Biochemist: The site on this Dabb family protein from Actinomycetes is mostly helical and crowded with acids, bases and histidines, with a few nonpolar side chains between them. How does an antibody Fv cover the nonpolar parts while satisfying the charges?

Target: MSIRHIVLFKFRSGVTWADPRVAEAARMSKSHGQHIDEIQEWWAGPDVYRRDNSYDFAVMGLFADHDALSRYQAHPHHQKGTVLWRELATWIVLDLDEERARQETS

Starting Fv: VH: QVQLVQSGSELKKPGASVKVSCKASEYIFKDAIINWVKQAPGQGFEWMGWILTFSGRPTYAQGFTGRFVFSLDTSVSTAYLQISSLKAEDTATYYCANFSNSKKTYWGQGTTVTVSS VL: DVVMTQTPPSLPVNPGEPASISCRSSQSFLNPYDKLFLHWYLQKPGQSPQLLIYKVSNRASGVPDRFSGSGSGTDFTLKISWVEAEDVGVYFCSQEHGVATTFGGGTKLEIK

The predicted pose of the binder on its target:
Amino acid sequence: MSIRHIVLFKFRSGVTWADPRVAEAARMSKSHGQHIDEIQEWWAGPDVYRRDNSYDFAVMGLFADHDALSRYQAHPHHQKGTVLWRELATWIVLDLDEERARQETS
Amino acid sequence: QVQLVQSGSELKKPGASVKVSCKASEYIFKDAIINWVKQAPGQGFEWMGWILTFSGRPTYAQGFTGRFVFSLDTSVSTAYLQISSLKAEDTATYYCANFSNSKKTYWGQGTTVTVSS
Amino acid sequence: DVVMTQTPPSLPVNPGEPASISCRSSQSFLNPYDKLFLHWYLQKPGQSPQLLIYKVSNRASGVPDRFSGSGSGTDFTLKISWVEAEDVGVYFCSQEHGVATTFGGGTKLEIK
């Protein structure tokens, strides 16, 4: 069962895109796709619509199974990214069954 | 093709400074983490820390937080290790390395710094 | 801090004999997948390190089948099914953990 991994980041009070630490953390997160073999597909980027309930930044990945996702989470490159984000944001996670989620359009 | 190319070996006196360079290909340097590793003569490796090529932000291992400075020149895809106030115990071969992809690691050829009076 | 204890420090071997090198990490890991980022290197005389085994048991490109890695818990092993003259050098384990990397003390393999 392939897993679609989705993470939404919300900046802490007083943190904005003007903070150079935010650009650093975002680039680190985006670069995971080039350094972590478990990642099959990778997207990262800021929210552009800016609703009252919008989050600030997101990553999305595709993983072959639960074990691949667990190896990704333990990966040193990912752990370094987590350290950069910890003081800047909180985040929430959603992991979908990719095959079941994909089949419902017609 | 050589992936990480380091500057040549150096002979220095105690109290001097040295700056070791590590030139990477643009592909290897882009969005990379460059590690520095010390190998004293006849000994194993000590991890010194790393620098993020996209921000220039270093992280130093304990024991390397004083006289050691990591830096970059991104215009020429080059990382630097500077050691100030050289001591005899700084005599070692210093490597730059990229470990980010587990199945492909890149090591420079090493730069030997000899500190003697 | 993680400490990597590598044994033996010196390993004289006759050509054609098997060899075994052990690496033990300190028990600071909380996640069973953290242990997977253990690697083995060979530094031949006068050379920089070359990767032999990554993630415990995977041979790097171009590494002969006589090299194998295994391990569980905190104990990891590099085996050479038969030693050849070109295997002379110093073998190191390494482990990536959090933001840091730790190396074992090394094993000097020599031909008797």
């Amino acid at each position: 069962m392939s897993i679609r991994h989705i993470v939404l980041f919300k900046f802490r009070s007083g943190v904005t895109w003007a903070d150079p630490r935010v650009a650093e953390a975002a680039r680190m997160s985006k670069s995971h796709g080039q350094h972590i073999d478990e990642i099959q597909e990778w997207w990262a980027g800021p929210d552009v619509y800016r609703r009252d309930n919008s989050y600030d930044f997101a990553v999305m990945g595709l993983f072959a199974d639960h074990d691949a996702l667990s190896r990704y989470q333990a990966h040193p490159h990912h752990q370094k990214g987590t350290v950069l984000w910890r003081e800047l944001a909180t985040w929430i996670v959603l992991d979908l069954d990719e095959e079941r989620a994909r089949q419902e359009t017609s | 093709q050589v992936q990480l190319v380091q500057s040549g070996s150096e002979l220095k006196k105690p109290g001097a400074s040295v700056k070791v360079s590590c030139k990477a290909s643009e592909y290897i340097f882009k969005d990379a983490i460059i590690n520095w590793v010390k190998q004293a003569p006849g000994q194993g490796f000590e991890w010194m820390g790393w620098i993020l090529t996209f921000s220039g932000r270093p992280t130093y291992a304990q024991g390397f937080t004083g006289r050691f400075v990591f830096s970059l020149d991104t215009s020429v895809s080059t990382a630097y290790l500077q050691i100030s106030s050289l001591k005899a115990e700084d005599t070692a071969t210093y490597y730059c390395a990229n470990f980010s992809n587990s199945k492909k690691t890149y090591w420079g050829q090493g730069t030997t710094v000899t500190v003697s009076s | 801090d993680v400490v990597m204890t590598q044994t033996p420090p010196s390993l004289p071997v006759n050509p054609g004999e098997p060899a075994s090198i052990s690496c033990r990490s300190s028990q600071s890991f909380l996640n069973p997948y953290d242990k997977l980022f253990l690697h083995w290197y060979l530094q031949k005389p006068g050379q920089s390190p070359q990767l032999l085994i990554y993630k415990v048991s995977n041979r790097a490109s171009g590494v002969p089948d006589r090299f194998s890695g295994s391990g569980s818990g905190t104990d990891f092993t590099l085996k050479i099914s038969w030693v050849e003259a070109e295997d002379v050098g110093v073998y190191f384990c390494s482990q990536e953990h959090g933001v840091a990397t730790t190396f074992g003390g090394g094993t000097k393999l020599e031909i008797k």

Structural biologist: Every structure and binding outcome here is a computed prediction, and none comes from an assay. Numbering runs sequentially along each chain, without an antibody scheme. At the start, the heavy chain lies mainly against target E24, R27 and M28, and the light chain along the stretch from target D67 to K80.

Biochemist: The first candidate has heavy S55A and R57E with light Y33I and D34E. Can you summarise the consequence for binding?

Structural biologist: Greatly reduced binding is predicted, with no reliable pose. Heavy S55 and R57 originally hold target E24 by a hydrogen bond and a salt bridge, while light Y33 and D34 hydrogen-bond to target D67 and Q79. Alanine and isoleucine lack the hydroxyls, and glutamate may repel E24. The starting Fv remains the working design.

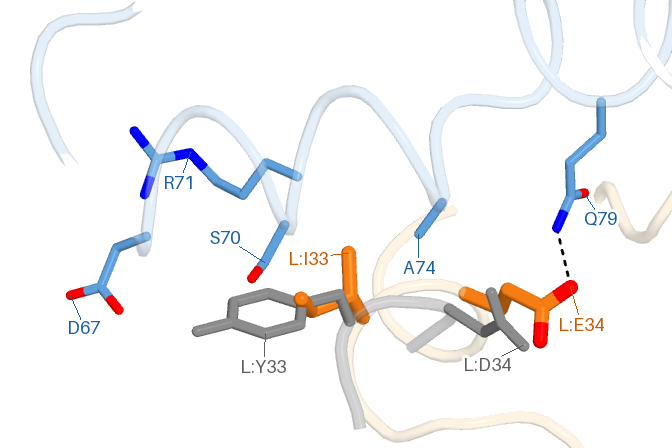
Light Y33I and D34E near target D67, R71 and Q79, with old side chains gray, new ones orange and target residues blue. Only one of the repeated predictions is pictured each time, with dashes for its possible hydrogen bonds; only those that persist from model to model count as bonds in the text.

Biochemist: What's the likely effect of heavy R57M with light F37M and G98N?

Structural biologist: Likely a large loss, with no dependable placement. Methionine cannot keep heavy R57's salt bridge, and it replaces the light F37 ring that rests against target A74, H75 and P76. Light G98, whose backbone bonds to target Q79, also gains bulk. Any of these could matter.

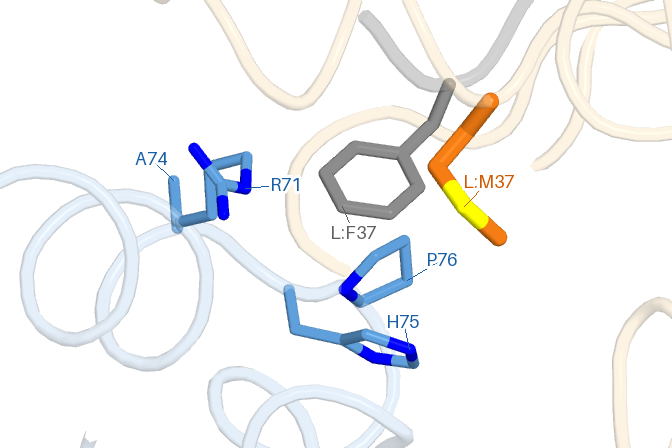
Light F37M beside target A74, H75 and P76.

Biochemist: Should heavy S100P with S102D be considered a downgrade?

Structural biologist: No, a predicted upgrade, and it becomes the working design. Heavy 100 goes from resting against target H35 to bonding with it through the backbone. Heavy S102 only grazes target H75, whereas aspartate hydrogen-bonds to it, which may offset the nearness of target acids D37 and E38. Heavy K30 also gains a backbone bond to target R27.

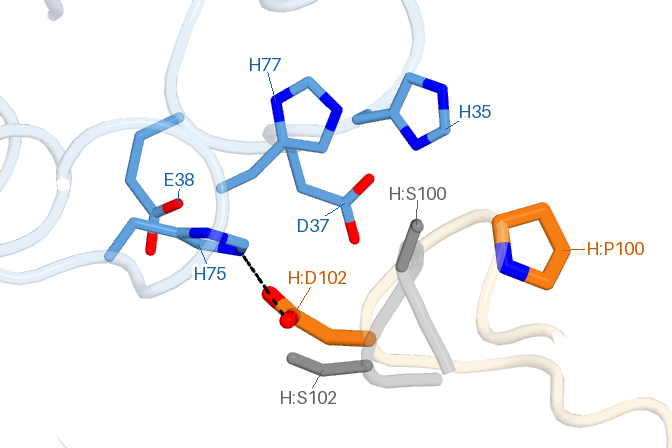
Heavy S102D and S100P with target H35, D37, E38 and H75.

Biochemist: Would heavy K30S, F54Y and P100T with light N31S bind worse than the working design?

Structural biologist: Yes, worse in the prediction. The backbone bonds from heavy 30 to target R27 and heavy 100 to target H35 disappear, as does light 31's faint touch on target A74. Tyrosine keeps heavy F54's contacts, and heavy K103 gains a salt bridge to target D37, so the lost bonds are plausible causes.

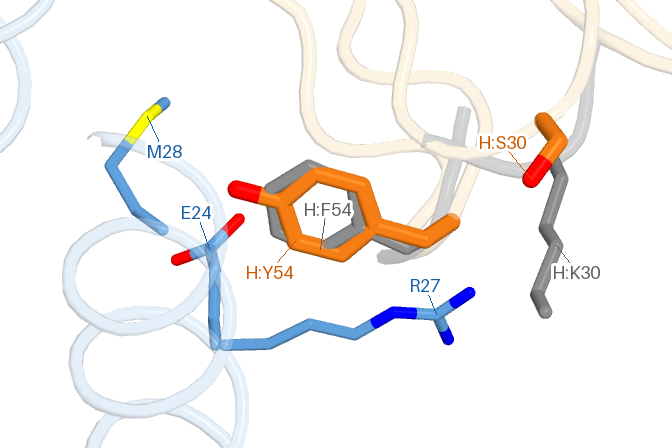
Heavy F54Y and K30S beside target E24, R27 and M28.

Biochemist: Do heavy L52G and R57T with light F37L weaken or strengthen binding?

Structural biologist: They are predicted to weaken it sharply, leaving the pose uncertain. Heavy L52 and R57 both lie against target E24, and the shorter replacements give up bulk and charge. Leucine at light 37 also offers no flat face to target H75 and P76.

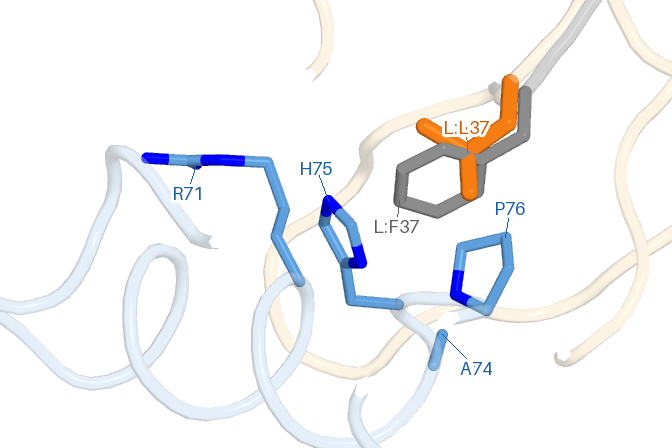
Light F37L near target A74, H75 and P76, with the candidate laid onto the earlier design's pose.

Biochemist: What would you anticipate from heavy N101T with light D34A and F37Y?

Structural biologist: An improvement in predicted binding, so all three are carried forward. Tyrosine keeps the ring's contacts and adds a hydrogen bond to the backbone of target R71. Heavy 101 moves from target H35 to H75 and P76, and heavy D102 now bonds to H35. Light 34 gives up its bond to target Q79, apparently an affordable loss.

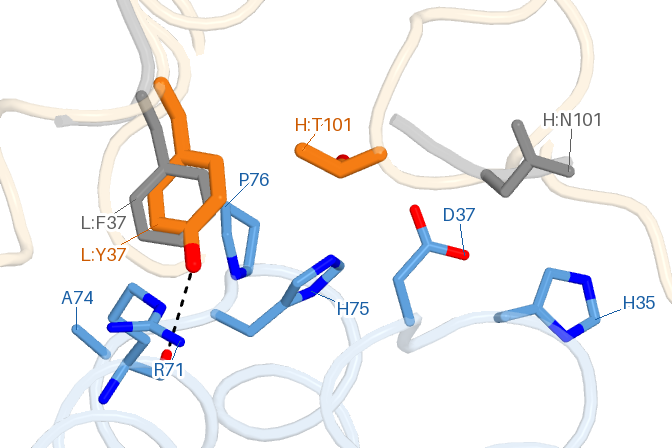
Light F37Y and heavy N101T with target H35, R71, H75 and P76.

Biochemist: How would you sum up heavy F54L with D102S?

Structural biologist: Reduced binding, as modelled. Heavy F54 spans target E24, R27 and M28, but leucine reaches only the latter two. Serine at heavy 102 just brushes target H35 where aspartate makes a hydrogen bond, and heavy D31 loses its backbone bond to that histidine. Either mutation could be responsible.

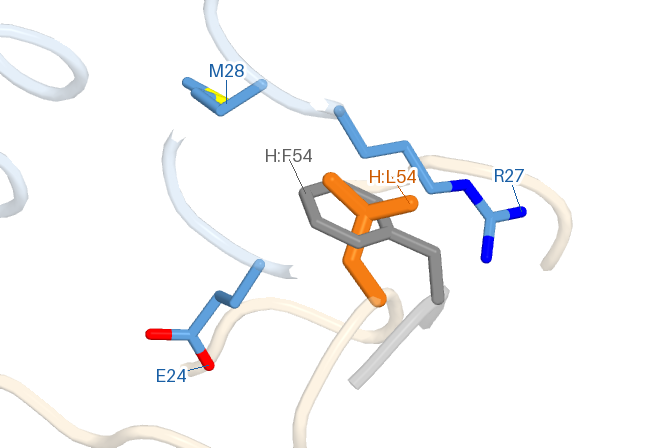
Heavy F54L beside target E24, R27 and M28.

Biochemist: What is likely with heavy S55Y and D102S plus light Y37L?

Structural biologist: Likely a large loss in binding, and no trustworthy pose emerges. Tyrosine may crowd the spot where little heavy S55 bonds to target E24. Light 37 loses both its ring and the hydroxyl suited to target R71's backbone, while heavy 102 loses the carboxylate that meets target H35.

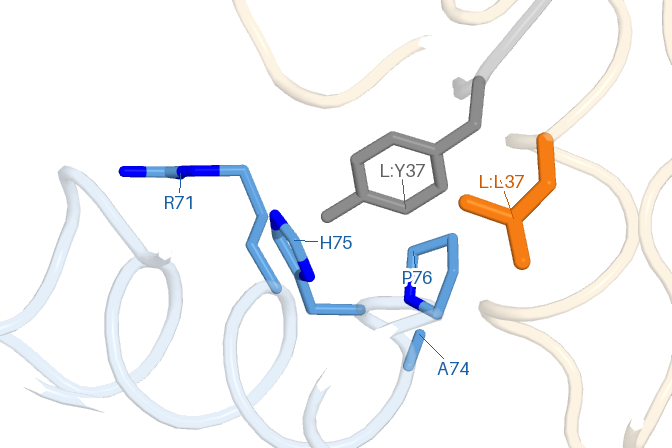
Light Y37L near target R71, A74, H75 and P76.

Biochemist: Is the candidate with heavy I28L and T105R plus light K35S and H97Y a downgrade?

Structural biologist: No, a large predicted upgrade, and the new working design. None of these positions touches the target steadily, before or after. Heavy P100 regains its backbone bond to target H35, but heavy D102 loses its own bond there, and heavy T101 leaves target H75 and P76. The contacts don't explain the gain; altered loop shape is one possibility.

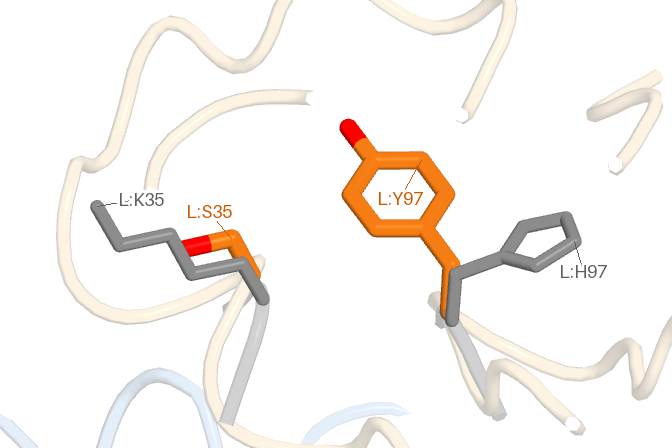
Light H97Y and K35S, with no target residue close enough to draw.

Biochemist: In deciding what to keep, should I expect worse binding from heavy D31S and F54Y with light Y37D and G98N?

Structural biologist: Yes, far worse is expected, with no convincing pose. Serine cannot replace heavy D31's salt bridge to target R27, and aspartate puts a charge where the light Y37 ring covers target A74, H75 and P76. Added bulk at heavy 54, and at light 98 beside target Q79 and K80, may contribute.

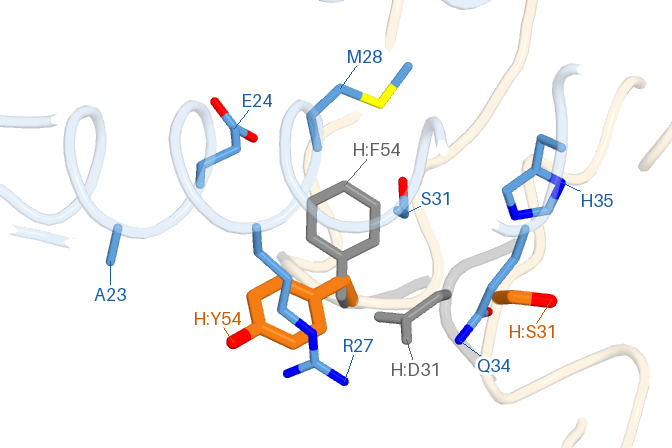
Heavy F54Y and D31S near target E24, R27, M28 and H35, with the candidate laid onto the earlier design's pose.

Biochemist: Do heavy R57T with light N31D and E96M strengthen binding or weaken it?

Structural biologist: They weaken it greatly in the prediction. Threonine still reaches target E24, but a neutral hydrogen bond replaces the salt bridge. Light 31 still skims target A74, and light 96 still meets target P76. The lost charge pair is the visible suspect, though both light mutations alter charge too.

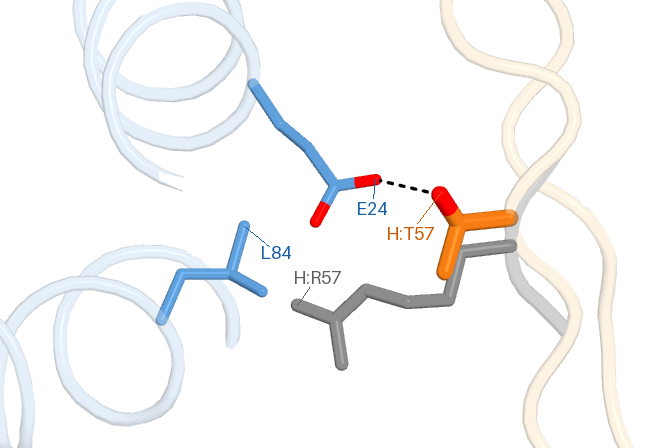
Heavy R57T with target E24 and L84.

Biochemist: What outcome would you anticipate for heavy F54L with light Y37R?

Structural biologist: A steep predicted decline, without a credible pose. Both mutations remove a ring: one from target E24, R27 and M28, the other from target A74, H75 and P76. Arginine also brings positive charge near target R71, which may be unfavourable.

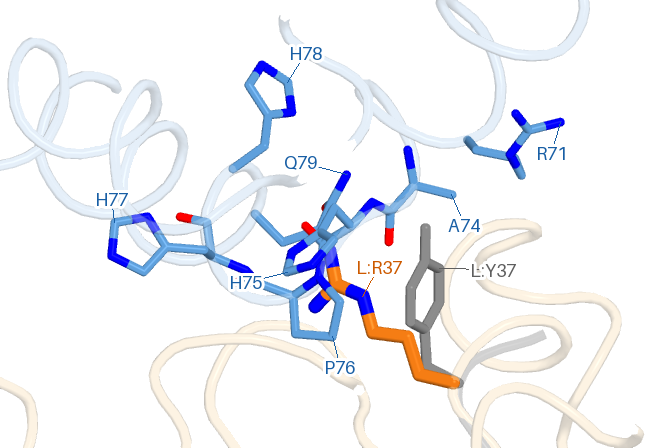
Light Y37R near target R71, H75 and P76, with the candidate laid onto the earlier design's pose.

Biochemist: Can you summarise heavy P58T with light L30P and P32K?

Structural biologist: Enhanced binding is predicted, and this becomes the working design. Neither old nor new residues make steady contact. Nearby, heavy R57 now also lies against target L84 and light Y33 settles against target D67, while heavy L52 leaves target E24. Prolines restrict the backbone, so these swaps may reposition their neighbours.

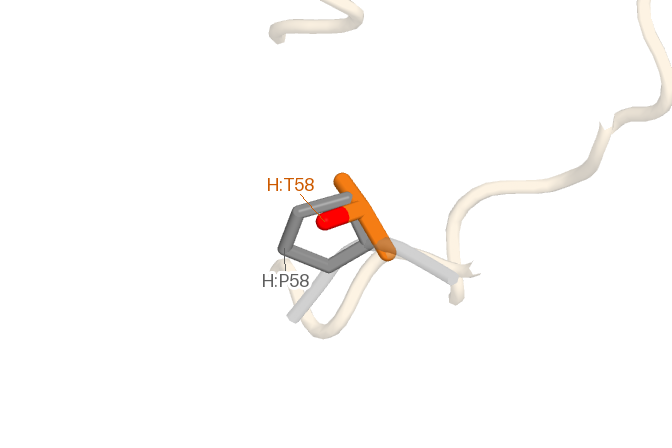
Heavy P58T, with no target residue close enough to draw.

Biochemist: What's the likely effect of heavy F54D with light E96Q?

Structural biologist: Likely a large loss in binding. Aspartate forms a salt bridge with target R27, but heavy D31 loses its own, and the ring's contacts with target E24 and M28 go. Light 96 still touches target P76. The new charge pair seems merely to displace an old one at the cost of nonpolar cover.

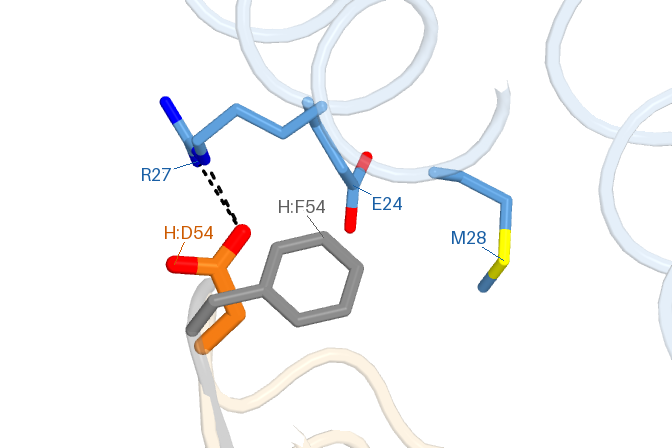
Heavy F54D beside target E24, R27 and M28.

Biochemist: Would you count heavy S55Q, T101I and D102L with light Y33A as a downgrade?

Structural biologist: Yes, a large predicted downgrade. Light 33 keeps target S70 and R71 but loses D67. Heavy 102 still touches target H75 without the hydrogen bond, and heavy 101 shifts from target D37 to H35. Heavy Q55 bonds to target E24 through backbone, while heavy R57 switches its salt bridge from E24 to target E87. The polar losses probably add up.

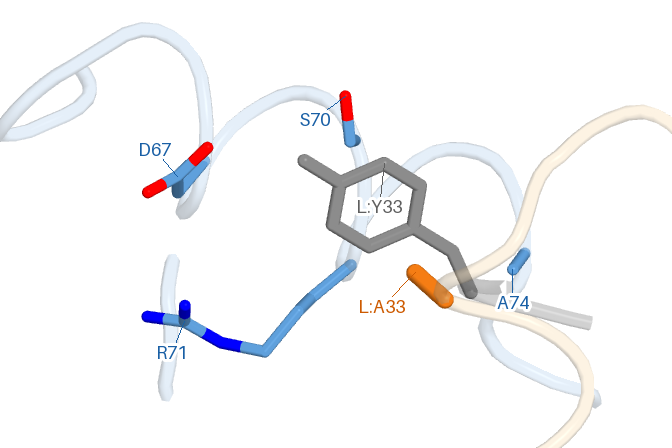
Light Y33A near target D67, S70 and R71.

Biochemist: Should heavy P100E with D102S bind worse than the working design?

Structural biologist: No, it is predicted to bind about the same, so the working design stays. Glutamate keeps proline's backbone bond to target H35. Serine loses the hydrogen bond to target H75 but removes a negative charge beside target D37 and E38, and those effects may cancel.

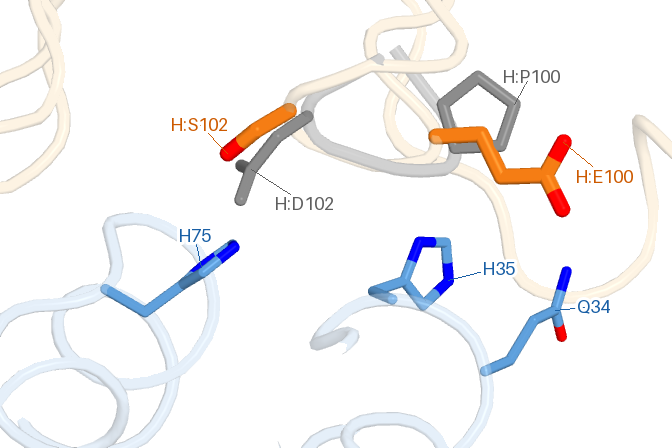
Heavy D102S and P100E with target Q34, H35 and H75.

Biochemist: Which design is best overall?

Structural biologist: The one carrying heavy I28L, P58T, S100P, N101T, S102D and T105R with light L30P, P32K, D34A, K35S, F37Y and H97Y. Its modelled interface is confident, and it is predicted to bind far better than the start.

Final Fv: VH: QVQLVQSGSELKKPGASVKVSCKASEYLFKDAIINWVKQAPGQGFEWMGWILTFSGRTTYAQGFTGRFVFSLDTSVSTAYLQISSLKAEDTATYYCANFPTDKKRYWGQGTTVTVSS VL: DVVMTQTPPSLPVNPGEPASISCRSSQSFPNKYASLYLHWYLQKPGQSPQLLIYKVSNRASGVPDRFSGSGSGTDFTLKISWVEAEDVGVYFCSQEYGVATTFGGGTKLEIK

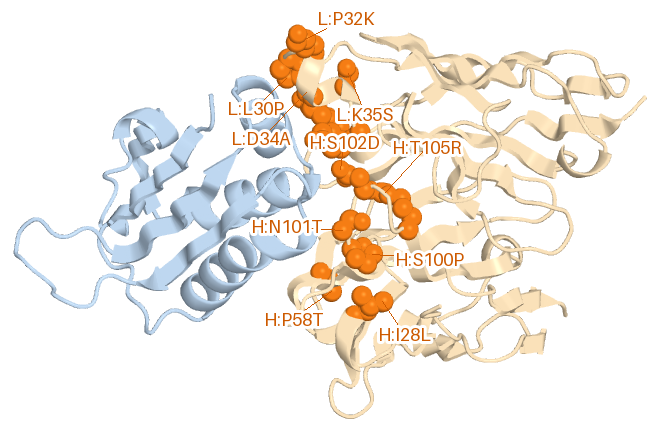
The final complex, with the target pale blue, the binder pale orange and side chains that differ from the start as orange spheres.

Biochemist: So what does this target want from a binder?

Structural biologist: Mutations always come in groups here, so individual roles are inferred. The predictions favour rings at three positions: phenylalanine at heavy 54 across target E24, R27 and M28, tyrosine at light 37 over target A74 to P76 and bonded to R71's backbone, and tyrosine at light 33 reaching target D67.

They also favour matched polar partners: heavy R57 and a small hydroxyl at heavy 55 for target E24, and heavy D31 for target R27. Heavy I33 and W50 and light V99 lie against target K80, though none is varied. Heavy 100 and 102 look more flexible, and loop positions without direct contact are worth exploring, since gains come with changes there.

The predictions argue against removing heavy R57's charge or trading those rings for aliphatic or charged side chains, even when the trade offers a new salt bridge.